Target, a DUF3224 domain-containing protein from Xanthomonadales: MFMSTHAKGQFDVKLTPQAAEDGVGHPSIGRLGLFKQFHGDIEGVAHGQMLGVRTAVEGSAGYVAIDHVEASVHGRRGTFVLQHSGTMRQGQMSLVVTVVPDSGTDELTGLRGRLDIQIVDGKHYYDFAYELPSA

Starting binder, a nanobody: EVKLVESGGGLVQPGGSLRLSCAASGSTFEFDNMGWYRQTPGKQRDLVADIDNTGKADYGDSVKGRFTISRDNTKNTVYLQMNSLKPEDTAVYYCYGFSYMGAGYWGQGTQVTVSS

A model of the two together, with the target as the first chain:
Amino acid sequence: MFMSTHAKGQFDVKLTPQAAEDGVGHPSIGRLGLFKQFHGDIEGVAHGQMLGVRTAVEGSAGYVAIDHVEASVHGRRGTFVLQHSGTMRQGQMSLVVTVVPDSGTDELTGLRGRLDIQIVDGKHYYDFAYELPSA
Amino acid sequence: EVKLVESGGGLVQPGGSLRLSCAASGSTFEFDNMGWYRQTPGKQRDLVADIDNTGKADYGDSVKGRFTISRDNTKNTVYLQMNSLKPEDTAVYYCYGFSYMGAGYWGQGTQVTVSS
């Protein structure tokens, strides 16, 4: 039985609108590029894409995203992929961010984990609960 | 209802200046980044300037050094100071604001025309 290890810190994020091709998608769906700079126990960058929708009810929205991370996690270097499913119901946030199975490379081969995100005064704090195979 | 409202566009001679502003009306909420894109007829929107909630700015290559973006988080408002304007800056300028936990908003656009 493995116990999860926790990597903590903050990340900066930049969202960039992306044009949809003619006949692809729907005008109500926002398409955004994601860039993250991780600080703390994770050091590195992530690049990804987000699809999101806001509804007619203020504070209600949903998004999915995938981002590719090039980073060290507690000094172990490699890459991995995160997938996101997020909702907001009238301001109440629910978010699941997990490592895509078998996406870890190099020292992060076999990585499993879940990234919890808290946003406080515009700052994005993370708590990455993860497991690696016996080194 | 939440809307982004642009102001400050208009007609200006080459070498002149304009200041655009964009405010969220009807509600307050925090954007991770706000900024401006511009569009000329028949072309896709191009980045003009972007500013995140910490004040870090990014600019399109053609406006770097001439335009300055700034932001007042307490008013959910973003500003674009445009100096040394050129005819190629003629476009509709669209304000935007995006949040990590949701989709974003676009303004209706404001026309900037640089002509003698």

The site lies mostly on the target's strands. At the start, the binder's CDR1 and CDR2 meet target Val13, Lys14, Leu15, Gly122 and His124, while its framework rests against target Pro17. CDR3 reaches across to target residues including Lys36, Arg54, Tyr63 and His84. Numbering runs sequentially along each chain and follows no antibody scheme. Every structure and binding outcome here is computed, not measured.

## Mutant 1

What do T54N and A103G do to the interaction with the target?

Prediction: They tighten it.

In CDR2, Thr54 has no steady contact, whereas Asn54 grazes target Asp12. In CDR3, Gly103 gives up alanine's packing on target Val53, and neighboring Gly104 gains a backbone hydrogen bond to target Arg54. A more flexible loop may help, though either edit could be responsible. This mutant becomes the current lead.

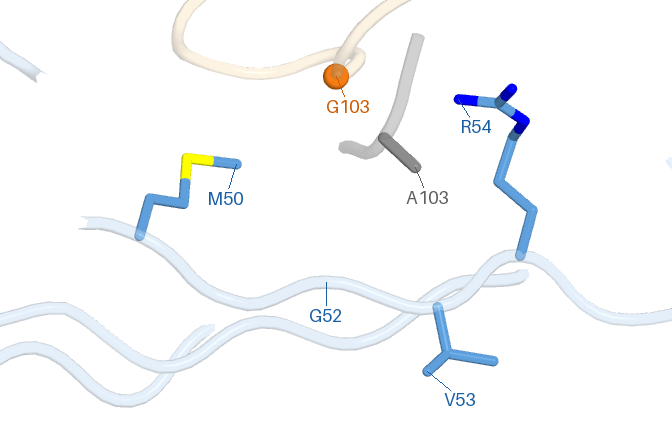
A103G near target Met50, Val53 and Arg54, with the old side chain gray, the new one orange and target residues blue. Each close-up shows one of several predicted models, with close polar atoms joined by dashes; the text goes by what most predictions agree on, which may be fewer bonds.

## Mutant 2

What is the expected binding outcome of F98S with G102R?

Prediction: Probably improved binding.

Binder Phe98 lies across target Leu15, Thr16, Pro17 and Leu32. The smaller serine keeps only Leu15 but hydrogen-bonds to its backbone, and binder Tyr96 now meets Pro17. Further along CDR3, Arg102 packs against target Met88 and makes a backbone hydrogen bond to target Arg54. These additions plausibly outweigh the lost ring. Both edits carry forward.

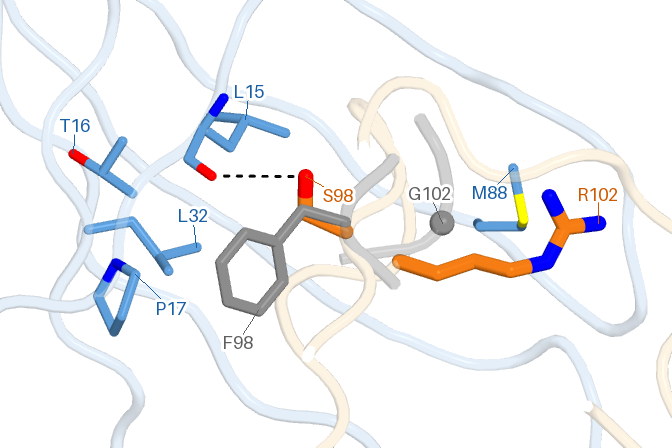
F98S and G102R with target Leu15, Pro17, Leu32 and Met88.

## Mutant 3

Good or bad for binding: Y96A with G104E?

Prediction: Very bad.

Alanine loses binder Tyr96's hydrogen bond to the target Leu15 backbone and its packing on target Pro17. Binder Glu104 reaches that proline but lacks glycine's backbone bond to target Arg54. CDR3 thus appears to lose anchors on both sides. The current lead stays.

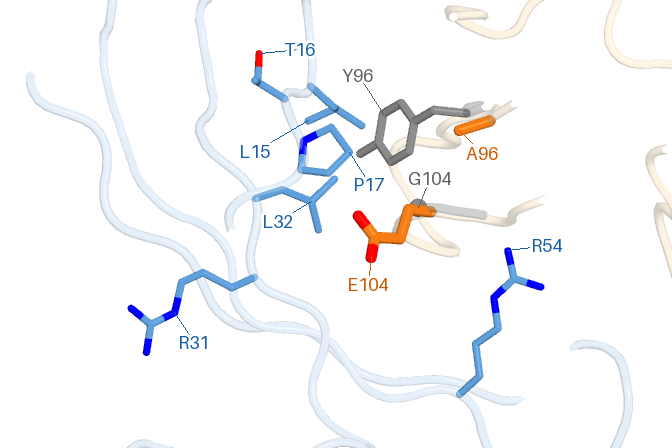
G104E and Y96A with target Leu15, Pro17 and Arg54.

## Mutant 4

Would a mutant with D32T and M101I bind better or worse than the current lead?

Prediction: Neither; about the same.

In CDR1, Thr32 still touches target Val13 but drops aspartate's hydrogen bond to target His124. Binder Ile101 covers target Tyr63, Met88 and Met93, as methionine does, and adds Leu95. This greasy patch seems to accept either hydrophobic side chain. Neither edit is kept.

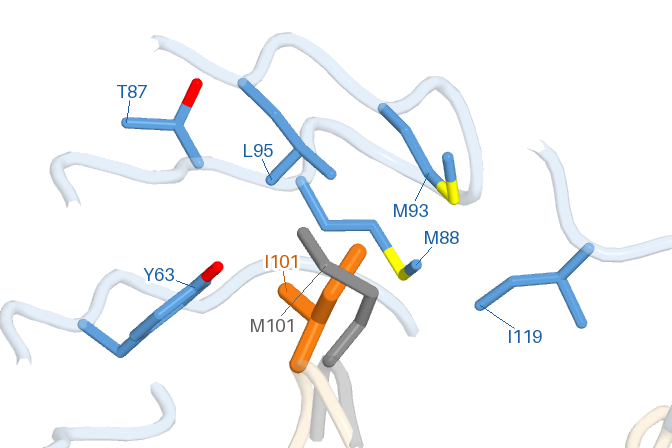
M101I with target Tyr63, Met88, Met93 and Leu95.

## Mutant 5

Is D50W with G103V bad news for binding?

Prediction: Yes, it's bad news.

In CDR2, Trp50 still lies against target Lys14 but cannot form aspartate's salt bridge. Binder Val103 adds packing on target Met50 and Gly52, while binder Asp32 and Asn33 lose contacts. The missing charge pair is a plausible cause, although valine may contribute. Both edits are dropped.

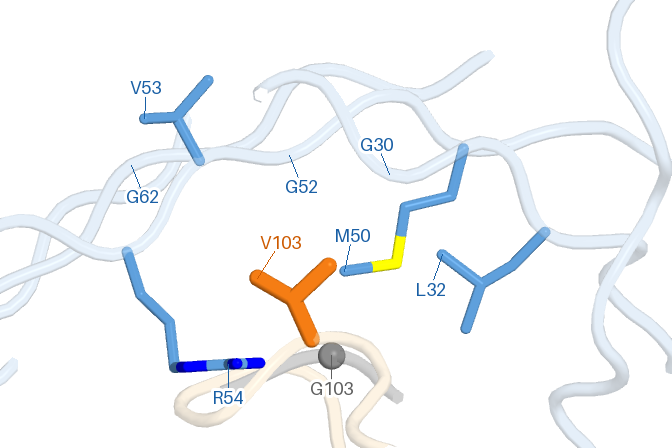
G103V with target Leu32, Met50, Gly52 and Arg54.

## Mutant 6

Is binding worse or better with S99D and G103H?

Prediction: Neither; essentially unchanged.

Binder residue 99 only brushes target Leu15, as serine or aspartate. Where binder Gly103 makes glancing contacts, histidine lies against target Gly52, Val53 and Tyr63 and hydrogen-bonds to the Gly62 backbone. The contacts do not explain why this brings no gain. The current lead stands.

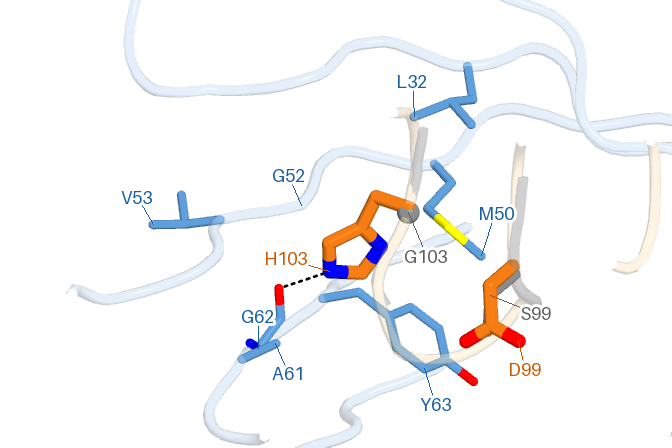
G103H and S99D with target Gly52, Val53, Gly62 and Tyr63.

## Mutant 7

What do S99N and Y100I do to the interaction?

Prediction: They loosen it greatly.

Binder Tyr100 nestles among target Phe11, Val13, Leu34, Lys36, Ile117 and His124, hydrogen-bonding to Lys36 and His84. Isoleucine, shorter and without a hydroxyl, only skims this pocket. Binder residue 99 remains marginal, so losing tyrosine is the likelier cause. Neither edit is kept.

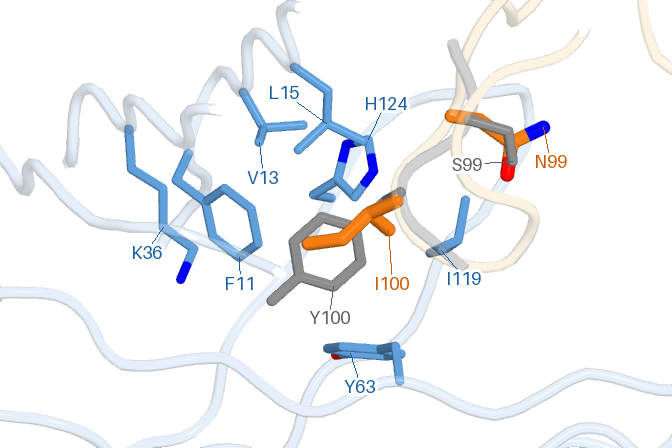
Y100I and S99N with target Phe11, Val13, Lys36 and His124.

## Mutant 8

What outcome is expected from N33A with R102V?

Prediction: Probably diminished binding.

In CDR1, Asn33 packs against target Lys14 and hydrogen-bonds to the Leu15 backbone, whereas alanine hardly reaches Lys14. Binder Val102 retains arginine's contacts with target Arg54 and Met88. The visible loss is at position 33, but that does not clear valine of a role. The current lead stays.

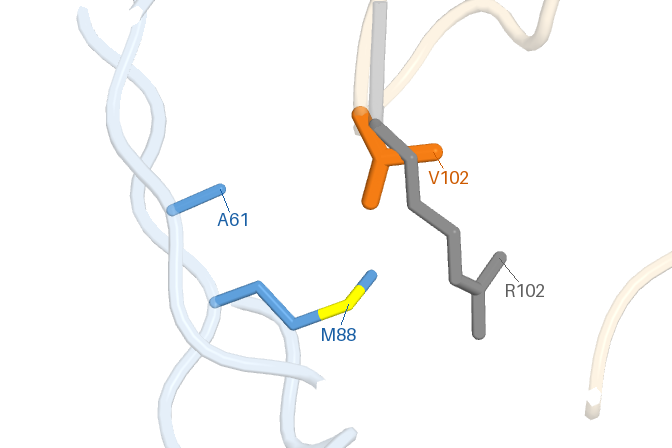
R102V with target Ala61 and Met88.

## Mutant 9

Good or bad for binding: D50G with D58R?

Prediction: Bad, by a wide margin.

Both CDR2 aspartates form salt bridges with target Lys14. Glycine removes one, and arginine replaces the other with a positive charge near the lysine. Exchanging attraction for repulsion probably explains the drop. Both edits are discarded.

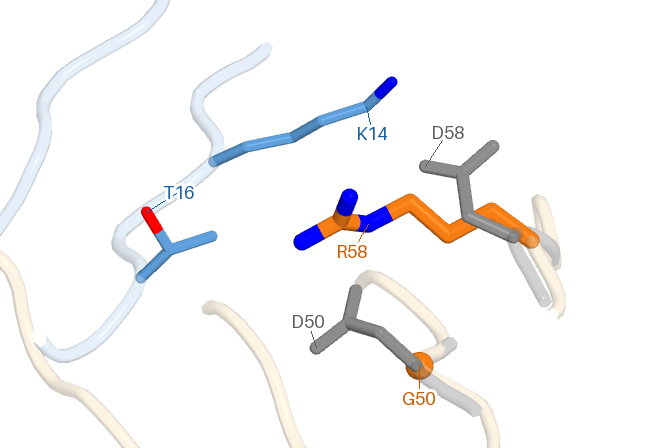
D58R and D50G with target Lys14 and Thr16.

## Mutant 10

Would S98R with Y105G bind better or worse than the current lead?

Prediction: Far worse.

In the current lead, Ser98 hydrogen-bonds to the target Leu15 backbone and Tyr105 rests on target Arg54. The mutant cannot be placed reliably on the target, so crowding by arginine and loss of the ring's packing are only possible explanations. Neither edit is kept.

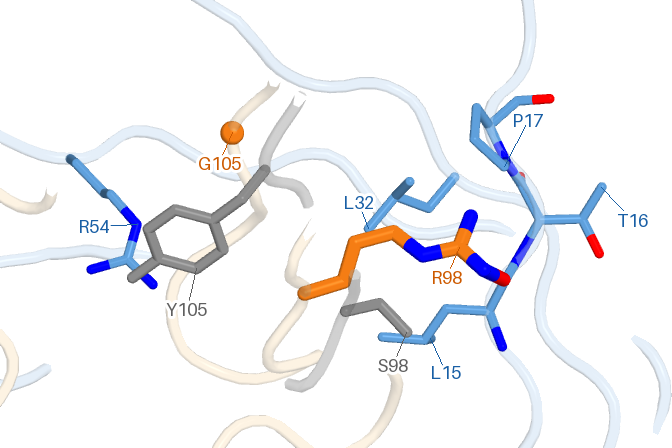
S98R and Y105G with target Leu15, Pro17 and Arg54.

## Mutant 11

Are S99R and Y100F bad news for binding?

Prediction: Yes, very bad news.

Binder Phe100 keeps a ring against target Ile117 and His124 and meets Tyr63, but tyrosine's hydrogen bonds to target Lys36 and His84 disappear. Binder Arg99, like serine, just grazes target Leu15. The pocket seems to need the hydroxyl as well as the ring, though arginine's effect is not separated. The current lead stands.

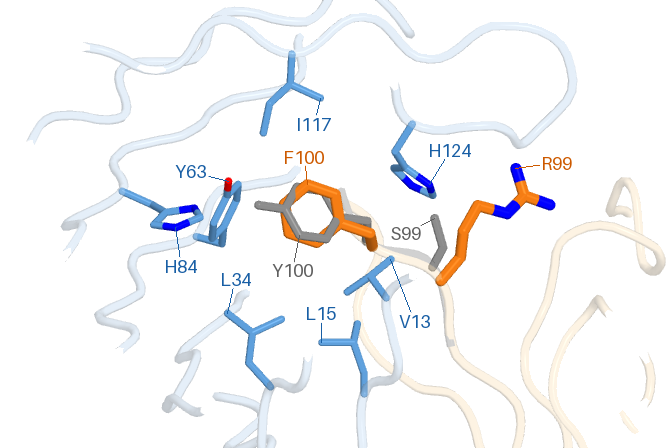
Y100F and S99R with target Tyr63, His84, Ile117 and His124.

## Mutant 12

Is binding worse or better with G104S and Y105R?

Prediction: Much worse.

Binder Ser104 preserves the backbone hydrogen bond to target Arg54. Binder Arg105 also stays against that residue, but puts a like charge where an aromatic ring, a good partner for arginine, used to lie. Repulsion is a reasonable explanation. Both edits are dropped.

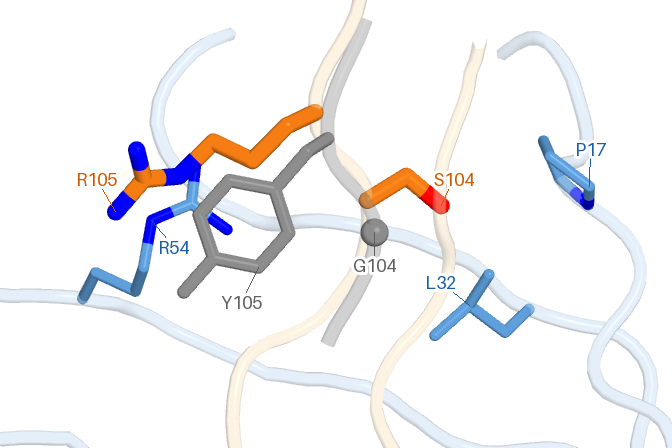
G104S and Y105R with target Pro17, Leu32 and Arg54.

## Mutant 13

What do D32I and Y105Q do to the interaction?

Prediction: They loosen it sharply.

Binder Ile32 trades the hydrogen bond to target His124 for packing on target Leu15, and binder Gln105 meets target Arg54 without a ring. Although unedited, binder Tyr100 loses its hydrogen bonds to target Lys36 and His84, suggesting that the disturbance spreads into its pocket. Neither edit is kept.

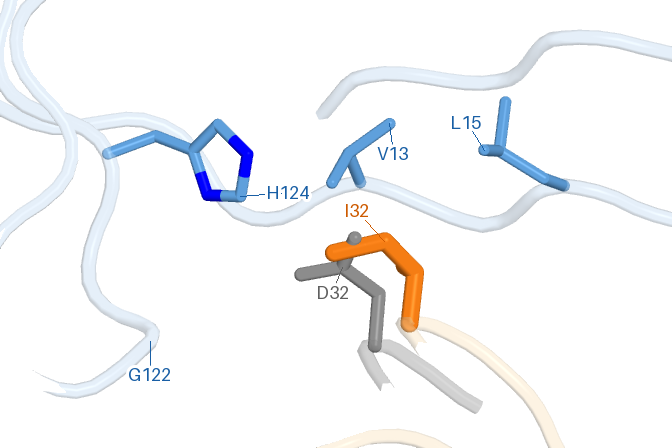
D32I with target Val13, Leu15 and His124.

## Mutant 14

What is the expected outcome of D50K with D58E?

Prediction: Probably much diminished binding.

The edits replace both binder aspartates that pair with target Lys14. Glutamate keeps the negative charge with a longer reach, while lysine reverses it. Repulsion is plausible, but the mutant has no dependable modelled position from which to read contacts. The current lead stays.

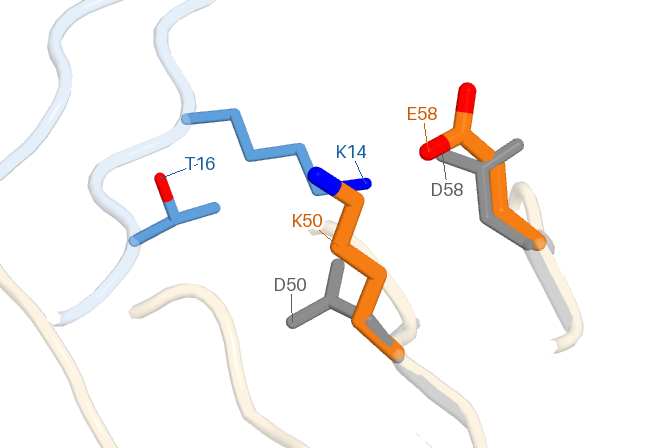
D50K and D58E, laid onto the current lead's pose, with target Lys14 and Thr16.

## Mutant 15

Good or bad for binding: N33G with S98D?

Prediction: Neither good nor bad.

Binder Gly33 makes no lasting contact, and Asp98 stays against target Leu15. Both positions lose their hydrogen bonds to that leucine's backbone, so the contacts leave the tie unexplained. It does caution against blaming mutant 8 on the lost asparagine bond alone. Neither edit carries forward.

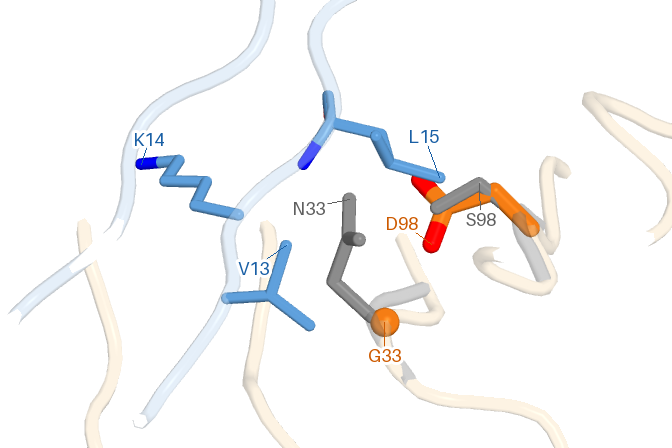
S98D and N33G with target Val13, Lys14 and Leu15.

## Mutant 16

Would S98T with Y105L bind better or worse than the current lead?

Prediction: Worse.

Binder Thr98 touches target Leu15 without serine's hydrogen bond, and binder Leu105 scarcely reaches target Arg54. Since mutant 15 loses the same bond at no net cost, the missing tyrosine packing is the stronger suspect. Both edits are dropped.

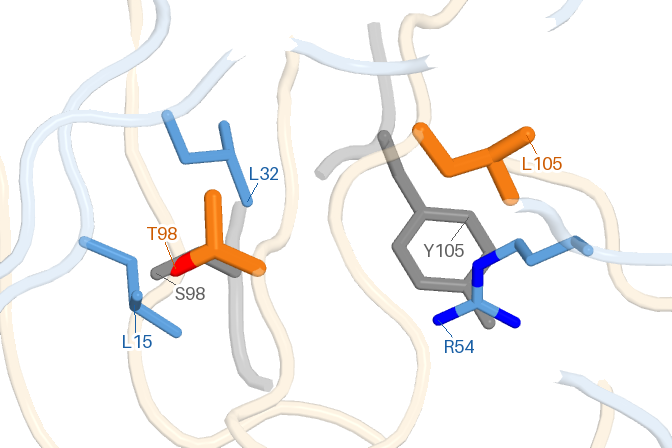
S98T and Y105L with target Leu15, Leu32 and Arg54.

## Mutant 17

Is E30Y with S98G bad news for binding?

Prediction: No, it's good news.

In CDR1, Glu30 only brushes the target loop at Asp121 and Gly122. Tyrosine settles against both and removes a negative charge near the aspartate, which may help. Binder Gly98 gives up serine's hydrogen bond to target Leu15, but binder Tyr96 gains packing there, perhaps using the freed space. Both edits join the current lead.

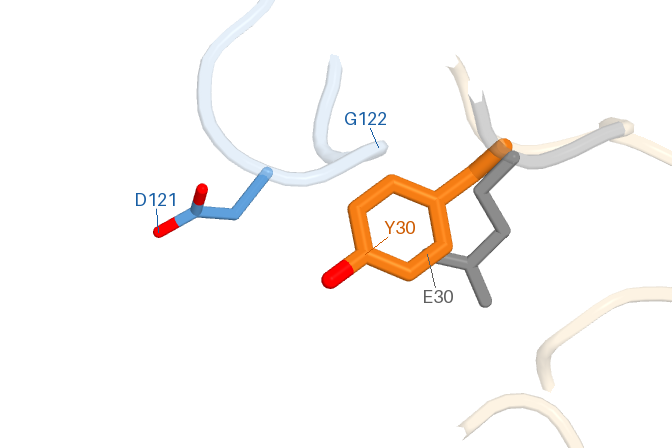
E30Y with target Asp121 and Gly122.

## What the predictions favor

Mutant 17 is the best design overall and is predicted to bind far better than the start. It carries E30Y, T54N, F98G, G102R and A103G.

Final binder: EVKLVESGGGLVQPGGSLRLSCAASGSTFYFDNMGWYRQTPGKQRDLVADIDNNGKADYGDSVKGRFTISRDNTKNTVYLQMNSLKPEDTAVYYCYGGSYMRGGYWGQGTQVTVSS

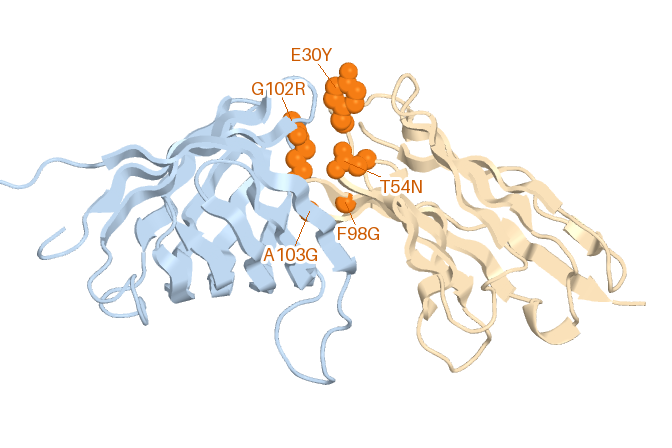
The whole final complex, with the target pale blue, the binder pale orange and side chains that differ from the start as orange spheres.

Because the edits come in pairs, preferences at single positions are inferences. The predictions most consistently favor tyrosine at binder position 100, filling a pocket and bonding to target Lys36 and His84; tyrosine at 105, against target Arg54; and aspartates at 50 and 58, paired with target Lys14.

In support, they favor binder Tyr96 on target Leu15 and Pro17, a hydrophobic residue at 101, and backbone bonds from binder Arg102 and Gly104 to target Arg54. Predicted gains also accompany binder Tyr30, Asn54, Gly103 and a small residue at 98.

They disfavor positive charge beside target Lys14 or at binder position 105, replacement of the CDR3 tyrosines, and extra packing bought at the cost of a salt bridge.